# Fitting a nanobody to an HTH cro/C1-type protein

An interface with both acidic and oily groups poses a chemical problem: covering hydrocarbon is usually favorable, but stripping water from a carboxylate is costly unless a polar partner takes its place. Our target, an HTH cro/C1-type domain-containing protein from Sphingobacteriaceae, presents just such a mixture to a nanobody. All structures and binding outcomes here come from computer prediction, not measurement.

Target sequence: MAVHQGDIIERVIRRQGHSLTDLAKLTGVNRRSIYNWFLQPKLKPENIIKIGQAIHHDFSVEFPAQFVPEDFIVPEKPAMVKEETFDAWKEKYIDLLERYNLLLRIANGEVQVPAMHLKSENSASDLIAGS

Starting nanobody: QVQLQESGGGLVQPGGSLRLSCAASGSIFSLLVFGWYRQVPGKERELVATITSRGRTHFADSARGRFTISRGNAKNTVYLQMNNLKPEDTAVYYCWSRLPGNPENKTWGQGTQVTVSS

In silico complex, binder last:
């Protein structure tokens, strides 16, 4: 039986109570692109991950041959017990995301390692210690 | 860069068993998702099994109940145990690995031939 991924994904989104407008806001993608995704029997896997992360749904339940639950995990925001400054926290968070993304790309063989990234690895420890 | 080397293929009679191995190079073994695809000449590759970094497994319908997949983190190796083999299991078996969140960016091994014939 042929699987239409766009239909399945749209049904999950409707079951959770999201509209196309809501999904556009959550993913940061224009509504026309989302509409086109639902028409496709097969979507690019990165778009399915983007949707699942945005609506907090593990699409490995629907598509277990393609995905694992770990594909849909996003970093949680730290619980802030005390805060020094909001702007400093924002900059630290952005830096951690960029370094995490770079480390994933290095591990996947997409880029060569710049020496300076390997020497600045203590950011996650600092965030935990600040709680 | 991760490199994968399959071994353990061969010729076996129907009903027999084989154990495939996929040795991975590199220090990120514990982060990777692994799986096995197989390919019959002239056909597209098809999924056989996957195993996550946390050890969760998935099997294609054709493999469920007959195959198991495991990972030996101390040896950086993933294993596919194939039992009750049938002639339709004859194919080249490819190990692959990827990071979570990156399903299109797989590293593939060179393949190992499995032949099931009477």
């Amino acid at each position: 039986m042929a699987v239409h991924q766009g239909d399945i994904i749209e049904r999950v989104i409707r079951r959770q109570g999201h509209s196309l407008t809501d999904l556009a806001k959550l993913t940061g993608v224009n509504r026309r692109s989302i509409y086109n995704w639902f028409l496709q029997p097969k979507l690019k896997p990165e778009n399915i991950i983007k949707i699942g992360q945005a609506i907090h749904h593990d699409f490995s339940v629907e598509f277990p041959a393609q995905f694992v639950p770990e594909d849909f995990i996003v970093p949680e925001k730290p619980a802030m017990v005390k805060e020094e400054t909001f702007d400093a926290w924002k900059e630290k968070y952005i830096d951690l995301l960029e370094r995490y993304n770079l480390l994933l790309r290095i591990a996947n063989g997409e880029v060569q390692v710049p020496a300076m990234h390997l020497k600045s690895e203590n950011s996650a420890s600092d965030l935990i210690a600040g709680s | 860069q991760v490199q994968l080397q399959e071994s353990g293929g061969g010729l076996v009679q129907p009903g027999g068993s084989l154990r495939l191995s996929c040795a991975a190079s590199g220090s990120i073994f514990s982060l990777l998702v692994f799986g096995w695809y197989r390919q019959v000449p002239g056909k597209e590759r098809e999924l056989v099994a996957t195993i996550t970094s946390r050890g969760r497994t998935h099997f294609a319908d054709s493999a469920r109940g007959r195959f198991t997949i495991s990972r030996g983190n101390a040896k950086n190796t993933v294993y596919l145990q194939m039992n009750n083999l049938k002639p339709e299991d004859t194919a080249v078996y490819y190990c692959w690995s990827r990071l979570p969140g990156n399903p299109e960016n797989k590293t593939w091994g060179q393949g190992t031939q499995v032949t099931v014939s009477s």

Numbering is sequential along each chain, with no antibody scheme applied. At the start, the binder's CDR2 loop lies along the target's Pro64–Glu70 stretch, while CDR3 reaches target Pro45, Ile49, Phe67 and Asp71. Edits are always to the binder, and each design is compared with the baseline, the best design so far.

## CDR3 and its neighbors

What happens with Leu31Asn in CDR1, plus Arg56Thr and His58Arg in CDR2?

Result: The design scores level with the baseline, which stays. In a shifted pose, binder position 56 lets go of target Pro69, and Arg58 trades packing on target Pro64 for hydrogen bonds to target Ser60. Asn31 only grazes target Val81. Gains and losses may cancel.

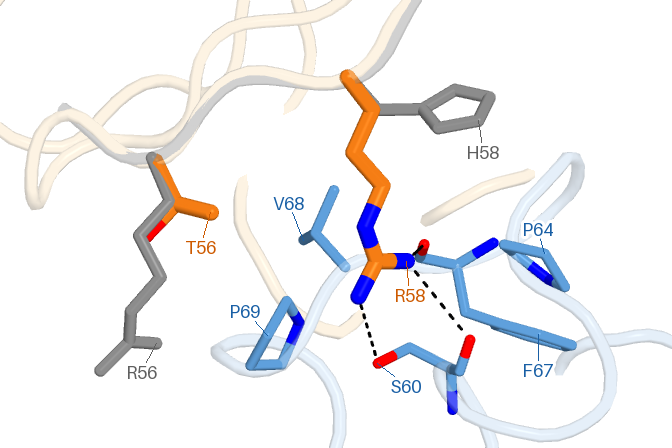
His58Arg and Arg56Thr near target Ser60, Pro64 and Pro69, with the old binder overlaid on the new pose, old side chains gray, new ones orange and target residues blue. Dashes in these pictures mark polar contacts in a single prediction; the text goes by what most predictions agree on, which may be fewer bonds.

How does CDR3 respond to Leu99Phe, Pro103Gln and Asn105Thr?

Result: The modelled interface deteriorates, and no reliable pose emerges. In the baseline, binder Leu99 rests on target Leu104, and binder Pro103 on target Pro45, Ile49 and Phe67. Glutamine's polar amide may suit that oily patch poorly, though the other edits could contribute.

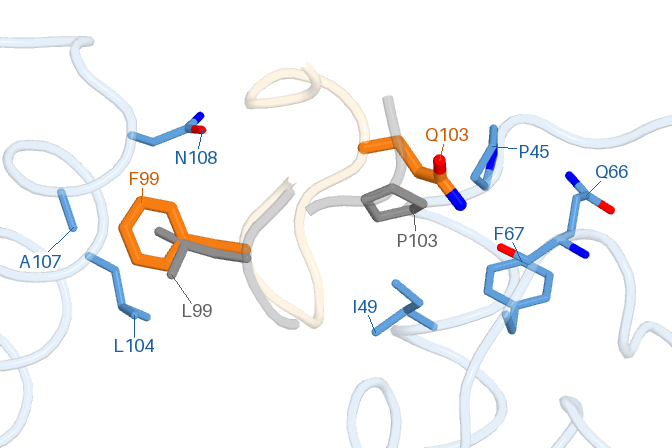
Pro103Gln and Leu99Phe overlaid on the baseline pose, near target Pro45, Phe67 and Leu104.

What about Leu99Phe paired with Pro103Val?

Result: The score is essentially unchanged, so the baseline stays. The pose moves, Phe99 finds no lasting partner, and Val103 keeps target Pro45 and Phe67 but not Ile49. Since phenylalanine is tolerated here, the previous loss more likely involves Gln103 or Thr105.

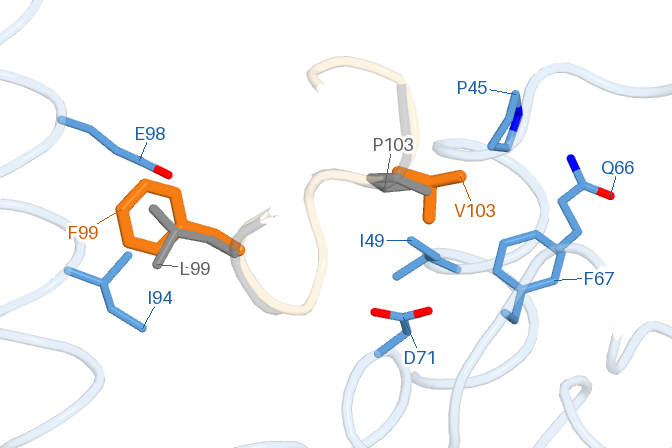
Pro103Val and Leu99Phe with target Pro45, Ile49 and Phe67, the old binder overlaid on the new pose.

How do Arg98Asn, Leu99Val and Pro103Ile fare in the same loop?

Result: This is a much poorer predicted binder, with no dependable placement. Baseline Arg98 forms a salt bridge with target Asp71, which short, neutral asparagine cannot reproduce. That is a plausible cause, although the neighboring nonpolar edits also reshape the loop.

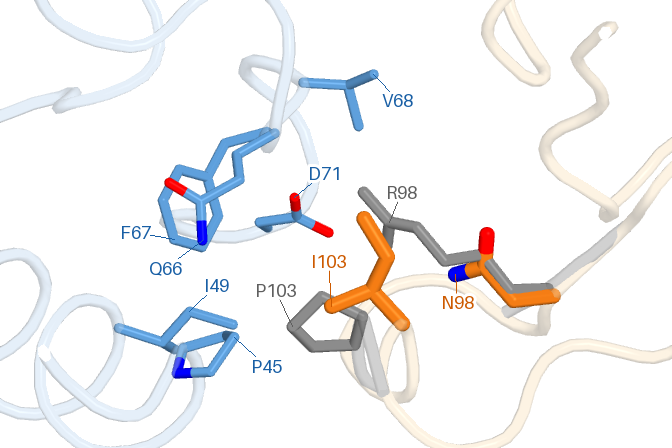
Pro103Ile and Arg98Asn overlaid on the baseline pose, near target Phe67 and Asp71.

What if the CDR3 edits are Arg98Tyr and Glu104Arg?

Result: The design scores far below the baseline, and its pose is uncertain. Tyrosine removes the charge facing target Asp71, while Arg104 replaces a glutamate that lay against target Pro45. A positive charge elsewhere in the loop apparently does not compensate.

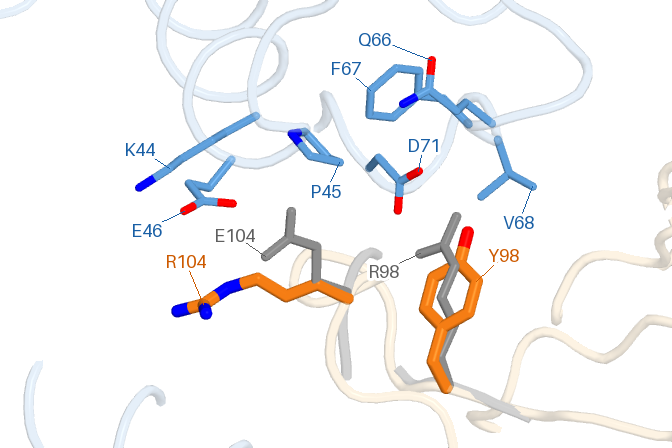
Arg98Tyr and Glu104Arg overlaid on the baseline pose, near target Pro45, Glu46 and Asp71.

What comes of Thr52Val in CDR2 with Pro100Phe and Gly101Leu in CDR3?

Result: The design is predicted to bind far more weakly and has no settled pose. Baseline Thr52 hydrogen-bonds to target Glu70, Pro100 rests against that glutamate, and Gly101's backbone bonds to target Asp71. Valine lacks the hydroxyl, and bulky replacements for proline and glycine may distort the turn.

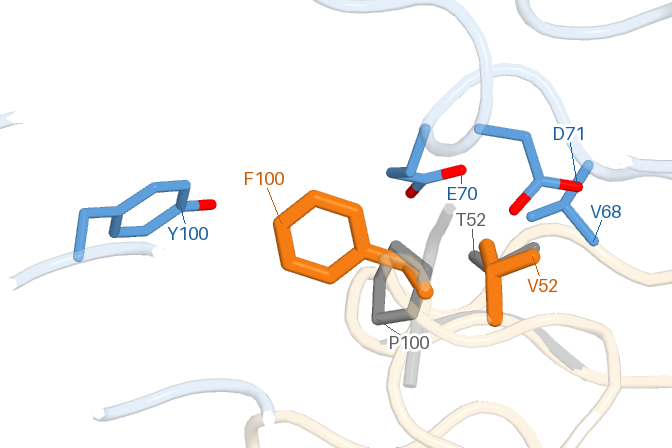
Pro100Phe and Thr52Val overlaid on the baseline pose, near target Val68, Glu70 and Asp71.

## CDR2 and the middle of CDR3

What do Ile28Arg in CDR1, Ser53Pro in CDR2 and Pro103Val in CDR3 do together?

Result: The modelled interface improves, and this becomes the baseline. As the pose shifts, Pro53 settles against target Glu70, which serine only brushed, while binder Arg54 loses its packing there. Val103 covers target Pro45 and Phe67, and Arg28 has no stable contact. Proline may help by stiffening CDR2, but no edit is isolated.

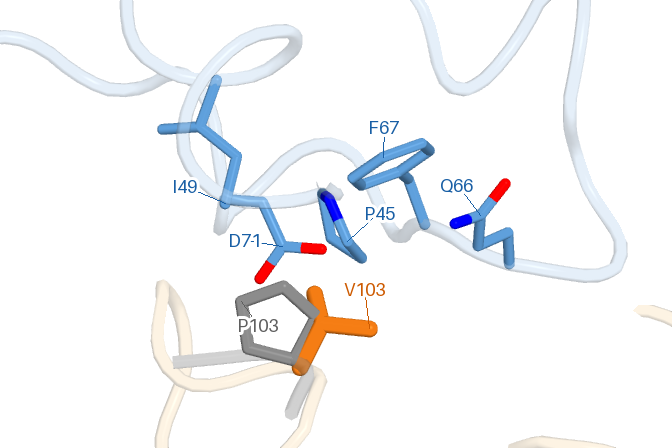
Pro103Val beside target Pro45, Ile49 and Phe67.

How does the new baseline take Arg54Tyr and His58Phe in CDR2, with Pro100Tyr in CDR3?

Result: It becomes far inferior by the score, with no trustworthy pose. The edits remove a positive charge near target Glu70, alter the ring on target Pro64, and again replace the proline beside Glu70. Added aromatic bulk may fit badly along this acidic stretch.

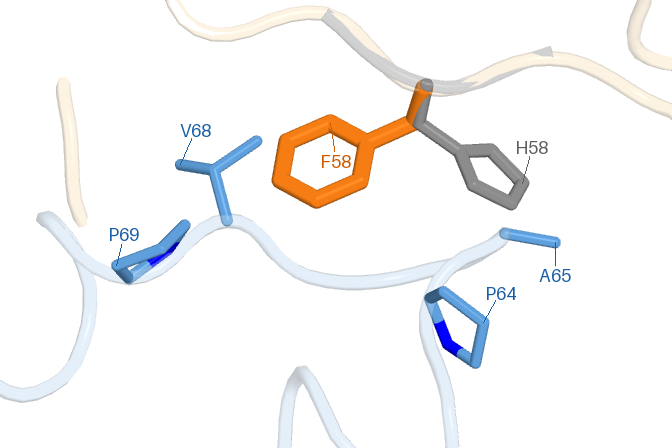
His58Phe overlaid on the baseline pose, near target Pro64, Ala65 and Val68.

What about Arg54Ser in CDR2, with Arg98Lys and Val103Ile in CDR3?

Result: Predicted binding is much weaker, and the placement is unresolved. Lysine keeps the charge facing target Asp71 but lacks arginine's flat, multi-donor tip. Geometry may therefore matter, though losing Arg54 near target Glu70 or enlarging Val103 could also be responsible.

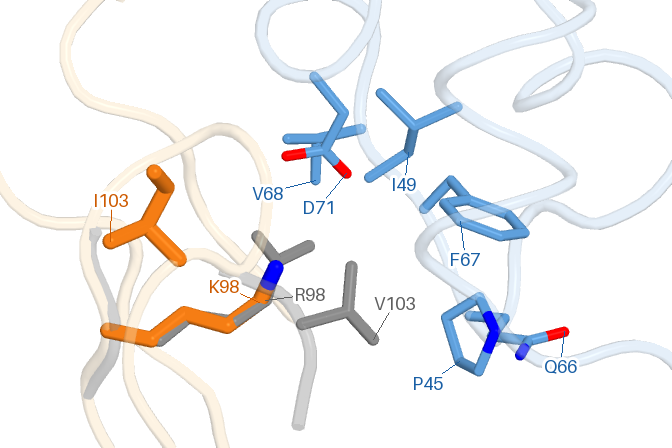
Val103Ile and Arg98Lys overlaid on the baseline pose, near target Pro45, Phe67 and Asp71.

Where do Pro53Ser, Arg56Thr and His58Arg, all in CDR2, lead?

Result: The design scores below the baseline. The pose shifts, Ser53 only skims target Glu70, and Thr56 loses a faint touch on target Pro69. Arg58 bonds to target Ser60 while keeping Pro64, and binder Arg54 returns to Glu70. The edits at 56 and 58 appeared in an earlier neutral design, which suggests, without proving, that losing Pro53 is the cost.

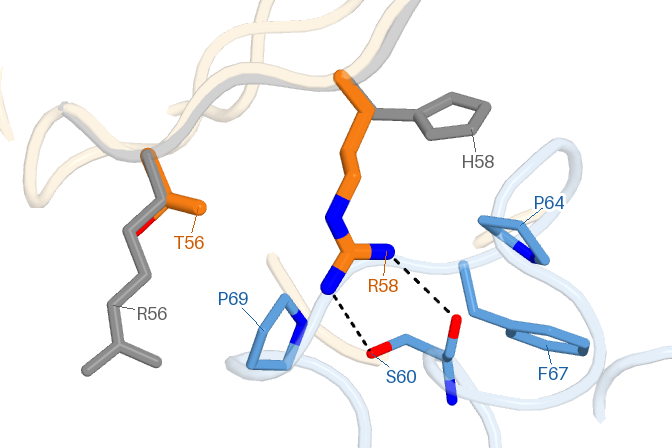
His58Arg and Arg56Thr near target Ser60, Pro64 and Pro69, the old binder overlaid on the new pose.

How does CDR3 handle Arg98Tyr, Pro100Tyr and Val103Leu?

Result: The modelled interface deteriorates sharply, leaving no credible pose. The salt bridge to target Asp71 and the proline against target Glu70 go together, so little can be learned about leucine on the Pro45–Phe67 patch.

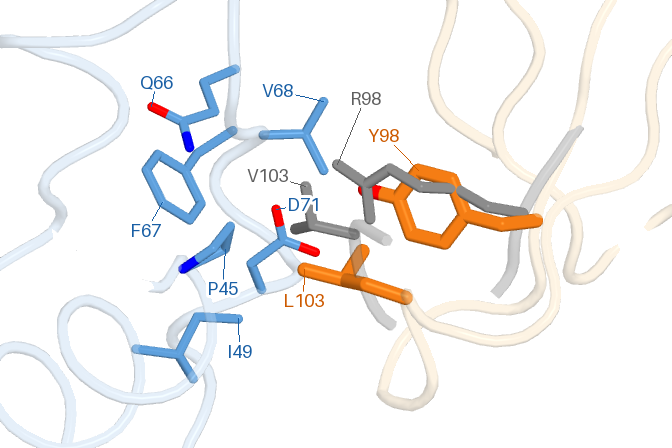
Val103Leu and Arg98Tyr overlaid on the baseline pose, near target Pro45, Phe67 and Asp71.

## The flanks of CDR3, and CDR1

What follows from Leu99Phe, Asn102Leu and Lys106Pro in CDR3?

Result: This is a better predicted binder and becomes the baseline. None of these positions had a persistent contact before. In the shifted pose, Phe99 lies on target Lys90, Ile94 and Leu97, and Leu102 on target Trp89, Lys90 and Tyr93, while Pro106 makes no steady contact. Binder Arg28 now touches target Ile94 and pairs with Glu91 and Asp95, though binder Glu104 leaves target Pro45.

Covering this helix's nonpolar face probably drives the gain. Phe99 did not engage it in earlier designs, so it seems to need the accompanying edits.

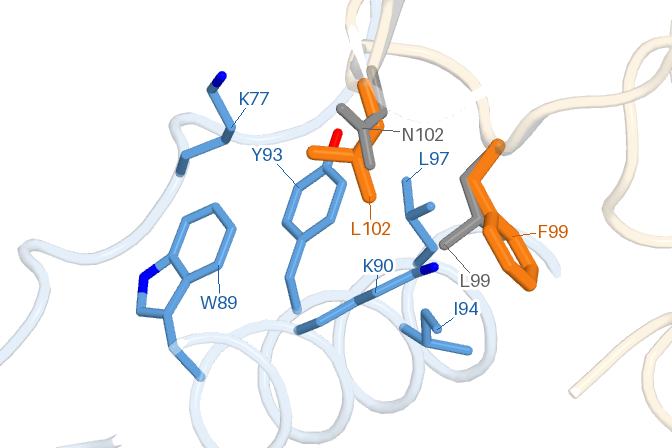
Asn102Leu and Leu99Phe against target Trp89, Tyr93, Ile94 and Leu97, the old binder overlaid on the new pose.

What is the effect of Arg28Gln and Leu31Met in CDR1, with Arg56His in CDR2?

Result: The design is inferior by the score. Baseline Arg28 pairs with target Glu91, Asp95 and Glu98, and Leu31 rests on target Glu98 and Asn101; neither replacement holds on. His56 keeps target Pro69 but loses the salt bridge to Glu70. The pose shifts and binder Phe99 slips off target Lys90 and Ile94, suggesting that CDR1 helps hold the helix.

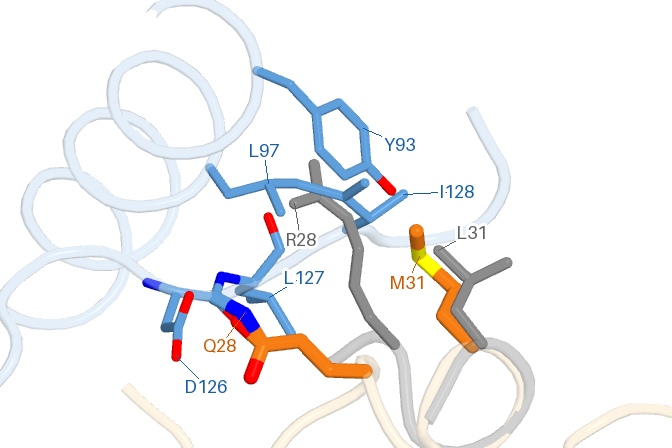
Arg28Gln and Leu31Met with target Tyr93, Leu97 and Leu127, the old binder overlaid on the new pose.

And Arg28His in CDR1 with Arg54Met in CDR2?

Result: The score falls far below the baseline, and no firm pose is found. Arg28 served the acidic side of the target helix, while Arg54 paired with target Glu110. Mostly neutral histidine and uncharged methionine are unlikely to replace either interaction.

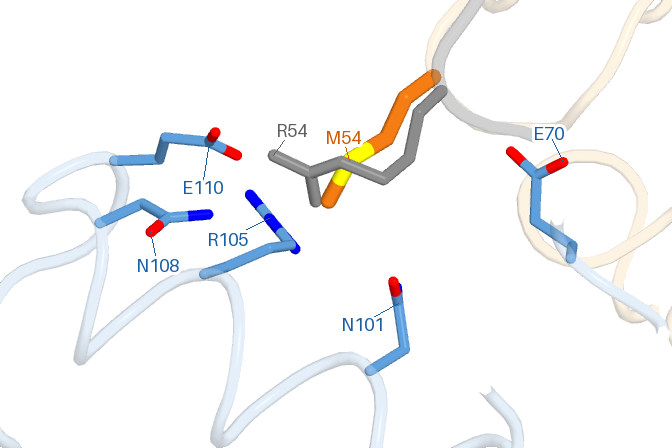
Arg54Met overlaid on the baseline pose, near target Glu70, Asn108 and Glu110.

What do Pro53Asn in CDR2 and Phe99Met and Pro100Phe in CDR3 bring?

Result: The design is predicted to bind much more weakly, without a convincing pose. Both prolines rested on target Glu70, Pro100's backbone also bonded to target Tyr93, and Phe99 covered target Ile94 and Leu97. Losing the prolines may loosen both loops, obscuring methionine's own effect.

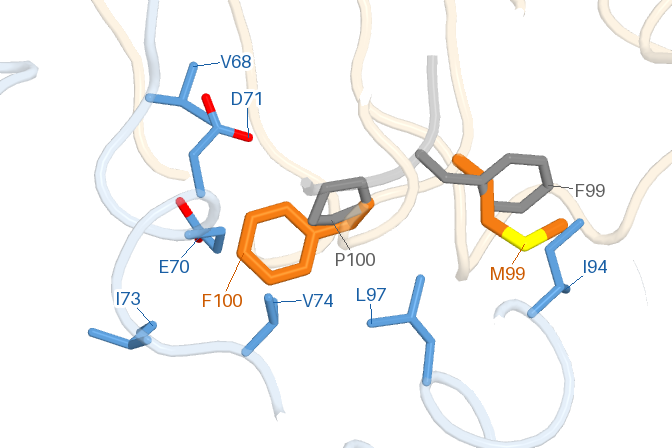
Pro100Phe and Phe99Met overlaid on the baseline pose, near target Glu70, Ile94 and Leu97.

How about Arg56Ile in CDR2, with Leu102Trp and Glu104Arg in CDR3?

Result: This is a far poorer predicted binder, and its placement is doubtful. Arg104 should relieve the repulsion between binder Glu104 and target Glu46. However, Ile56 cannot form the salt bridge to target Glu70, and tryptophan may be too large for leucine's place against target Trp89 and Tyr93.

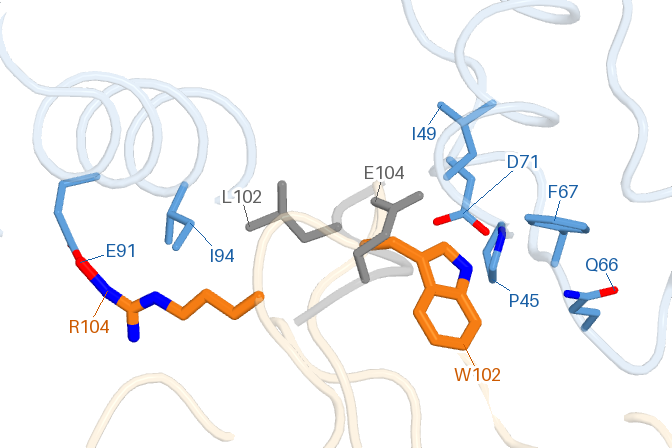
Leu102Trp and Glu104Arg with target Pro45, Phe67 and Ile94.

What happens with Phe99Ile and Glu104Met in CDR3?

Result: The design scores above the baseline and replaces it. Ile99 sits on target Tyr93 and Ile94, giving up Lys90 and Leu97, and binder Pro100 takes over Leu97. Met104 removes the negative charge near target Glu46 and lies on Pro45. Binder Arg54 gains a backbone hydrogen bond with target Glu70, while the binder loses contacts with target Ile49, Gln66 and Glu91. Swapping repulsion for nonpolar packing is a plausible benefit, but the two edits cannot be separated.

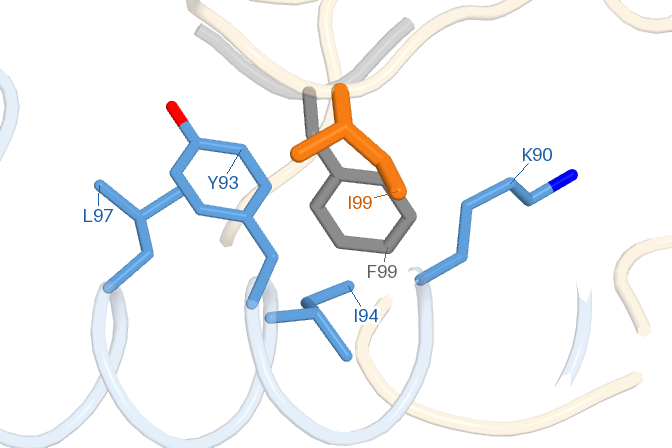
Phe99Ile beside target Lys90, Tyr93, Ile94 and Leu97.

How do Leu31Tyr in CDR1 and Ile99Val in CDR3 fare?

Result: The modelled interface deteriorates greatly. Leu31 lay on target Ile94 and Glu98, and Ile99 on target Tyr93 and Ile94; neither replacement keeps a stable contact. Binder Arg28 also loses target Glu98, and backbone bonds to target Glu70 and Lys77 disappear, although binder Val103 regains target Ile49. Tyrosine may be too bulky here, or valine too short.

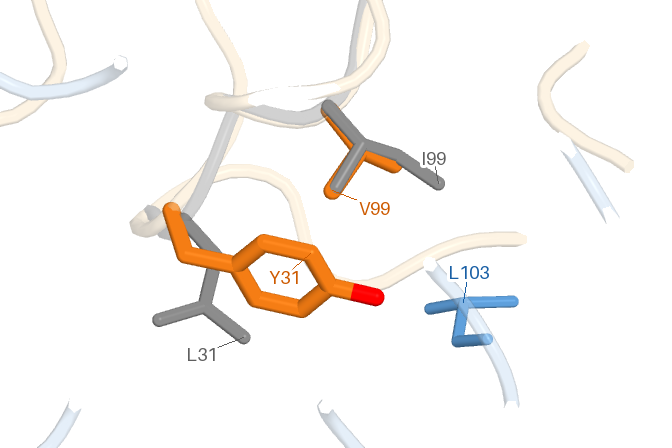
Leu31Tyr and Ile99Val with target Leu103, the old binder overlaid on the new pose.

## The whole interface

The best design is the baseline containing Ile99 and Met104. It scores far above the start and has a confidently predicted interface. Relative to the start, it carries Ile28Arg, Ser53Pro, Leu99Ile, Asn102Leu, Pro103Val, Glu104Met and Lys106Pro.

Final nanobody: QVQLQESGGGLVQPGGSLRLSCAASGSRFSLLVFGWYRQVPGKERELVATITPRGRTHFADSARGRFTISRGNAKNTVYLQMNNLKPEDTAVYYCWSRIPGLVMNPTWGQGTQVTVSS

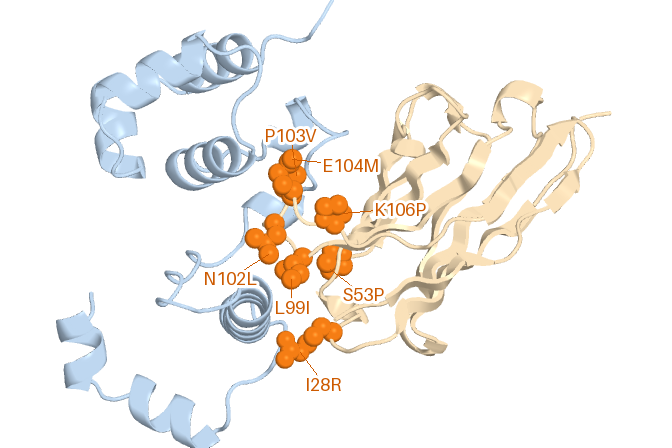
The whole final complex, target pale blue and binder pale orange, with side chains that differ from the start as orange spheres.

What does this target want? Since edits come in groups, the preferences are inferences. At target Glu70 and Asp71, the predictions favor binder Arg98 for its salt bridge, Thr52 for its hydroxyl, and Pro53, Pro100 and Gly101 for compact loop shapes. Binder Val33, Leu47 and His58 cover the adjoining target Val68, Ala65 and Pro64.

On the target's Trp89–Glu98 helix, they favor medium-sized nonpolar side chains, namely binder Leu31, Ile99 and Leu102, with Arg28 meeting the acids alongside. Around target Pro45 and Phe67, they favor a small nonpolar residue at binder position 103 and uncharged methionine at 104.

The predictions argue against replacing Arg98, even with lysine, or putting an aromatic ring at 100, as every such design scores far lower. They also discourage giving up Arg28 or Arg54, or placing a charged side chain at 104.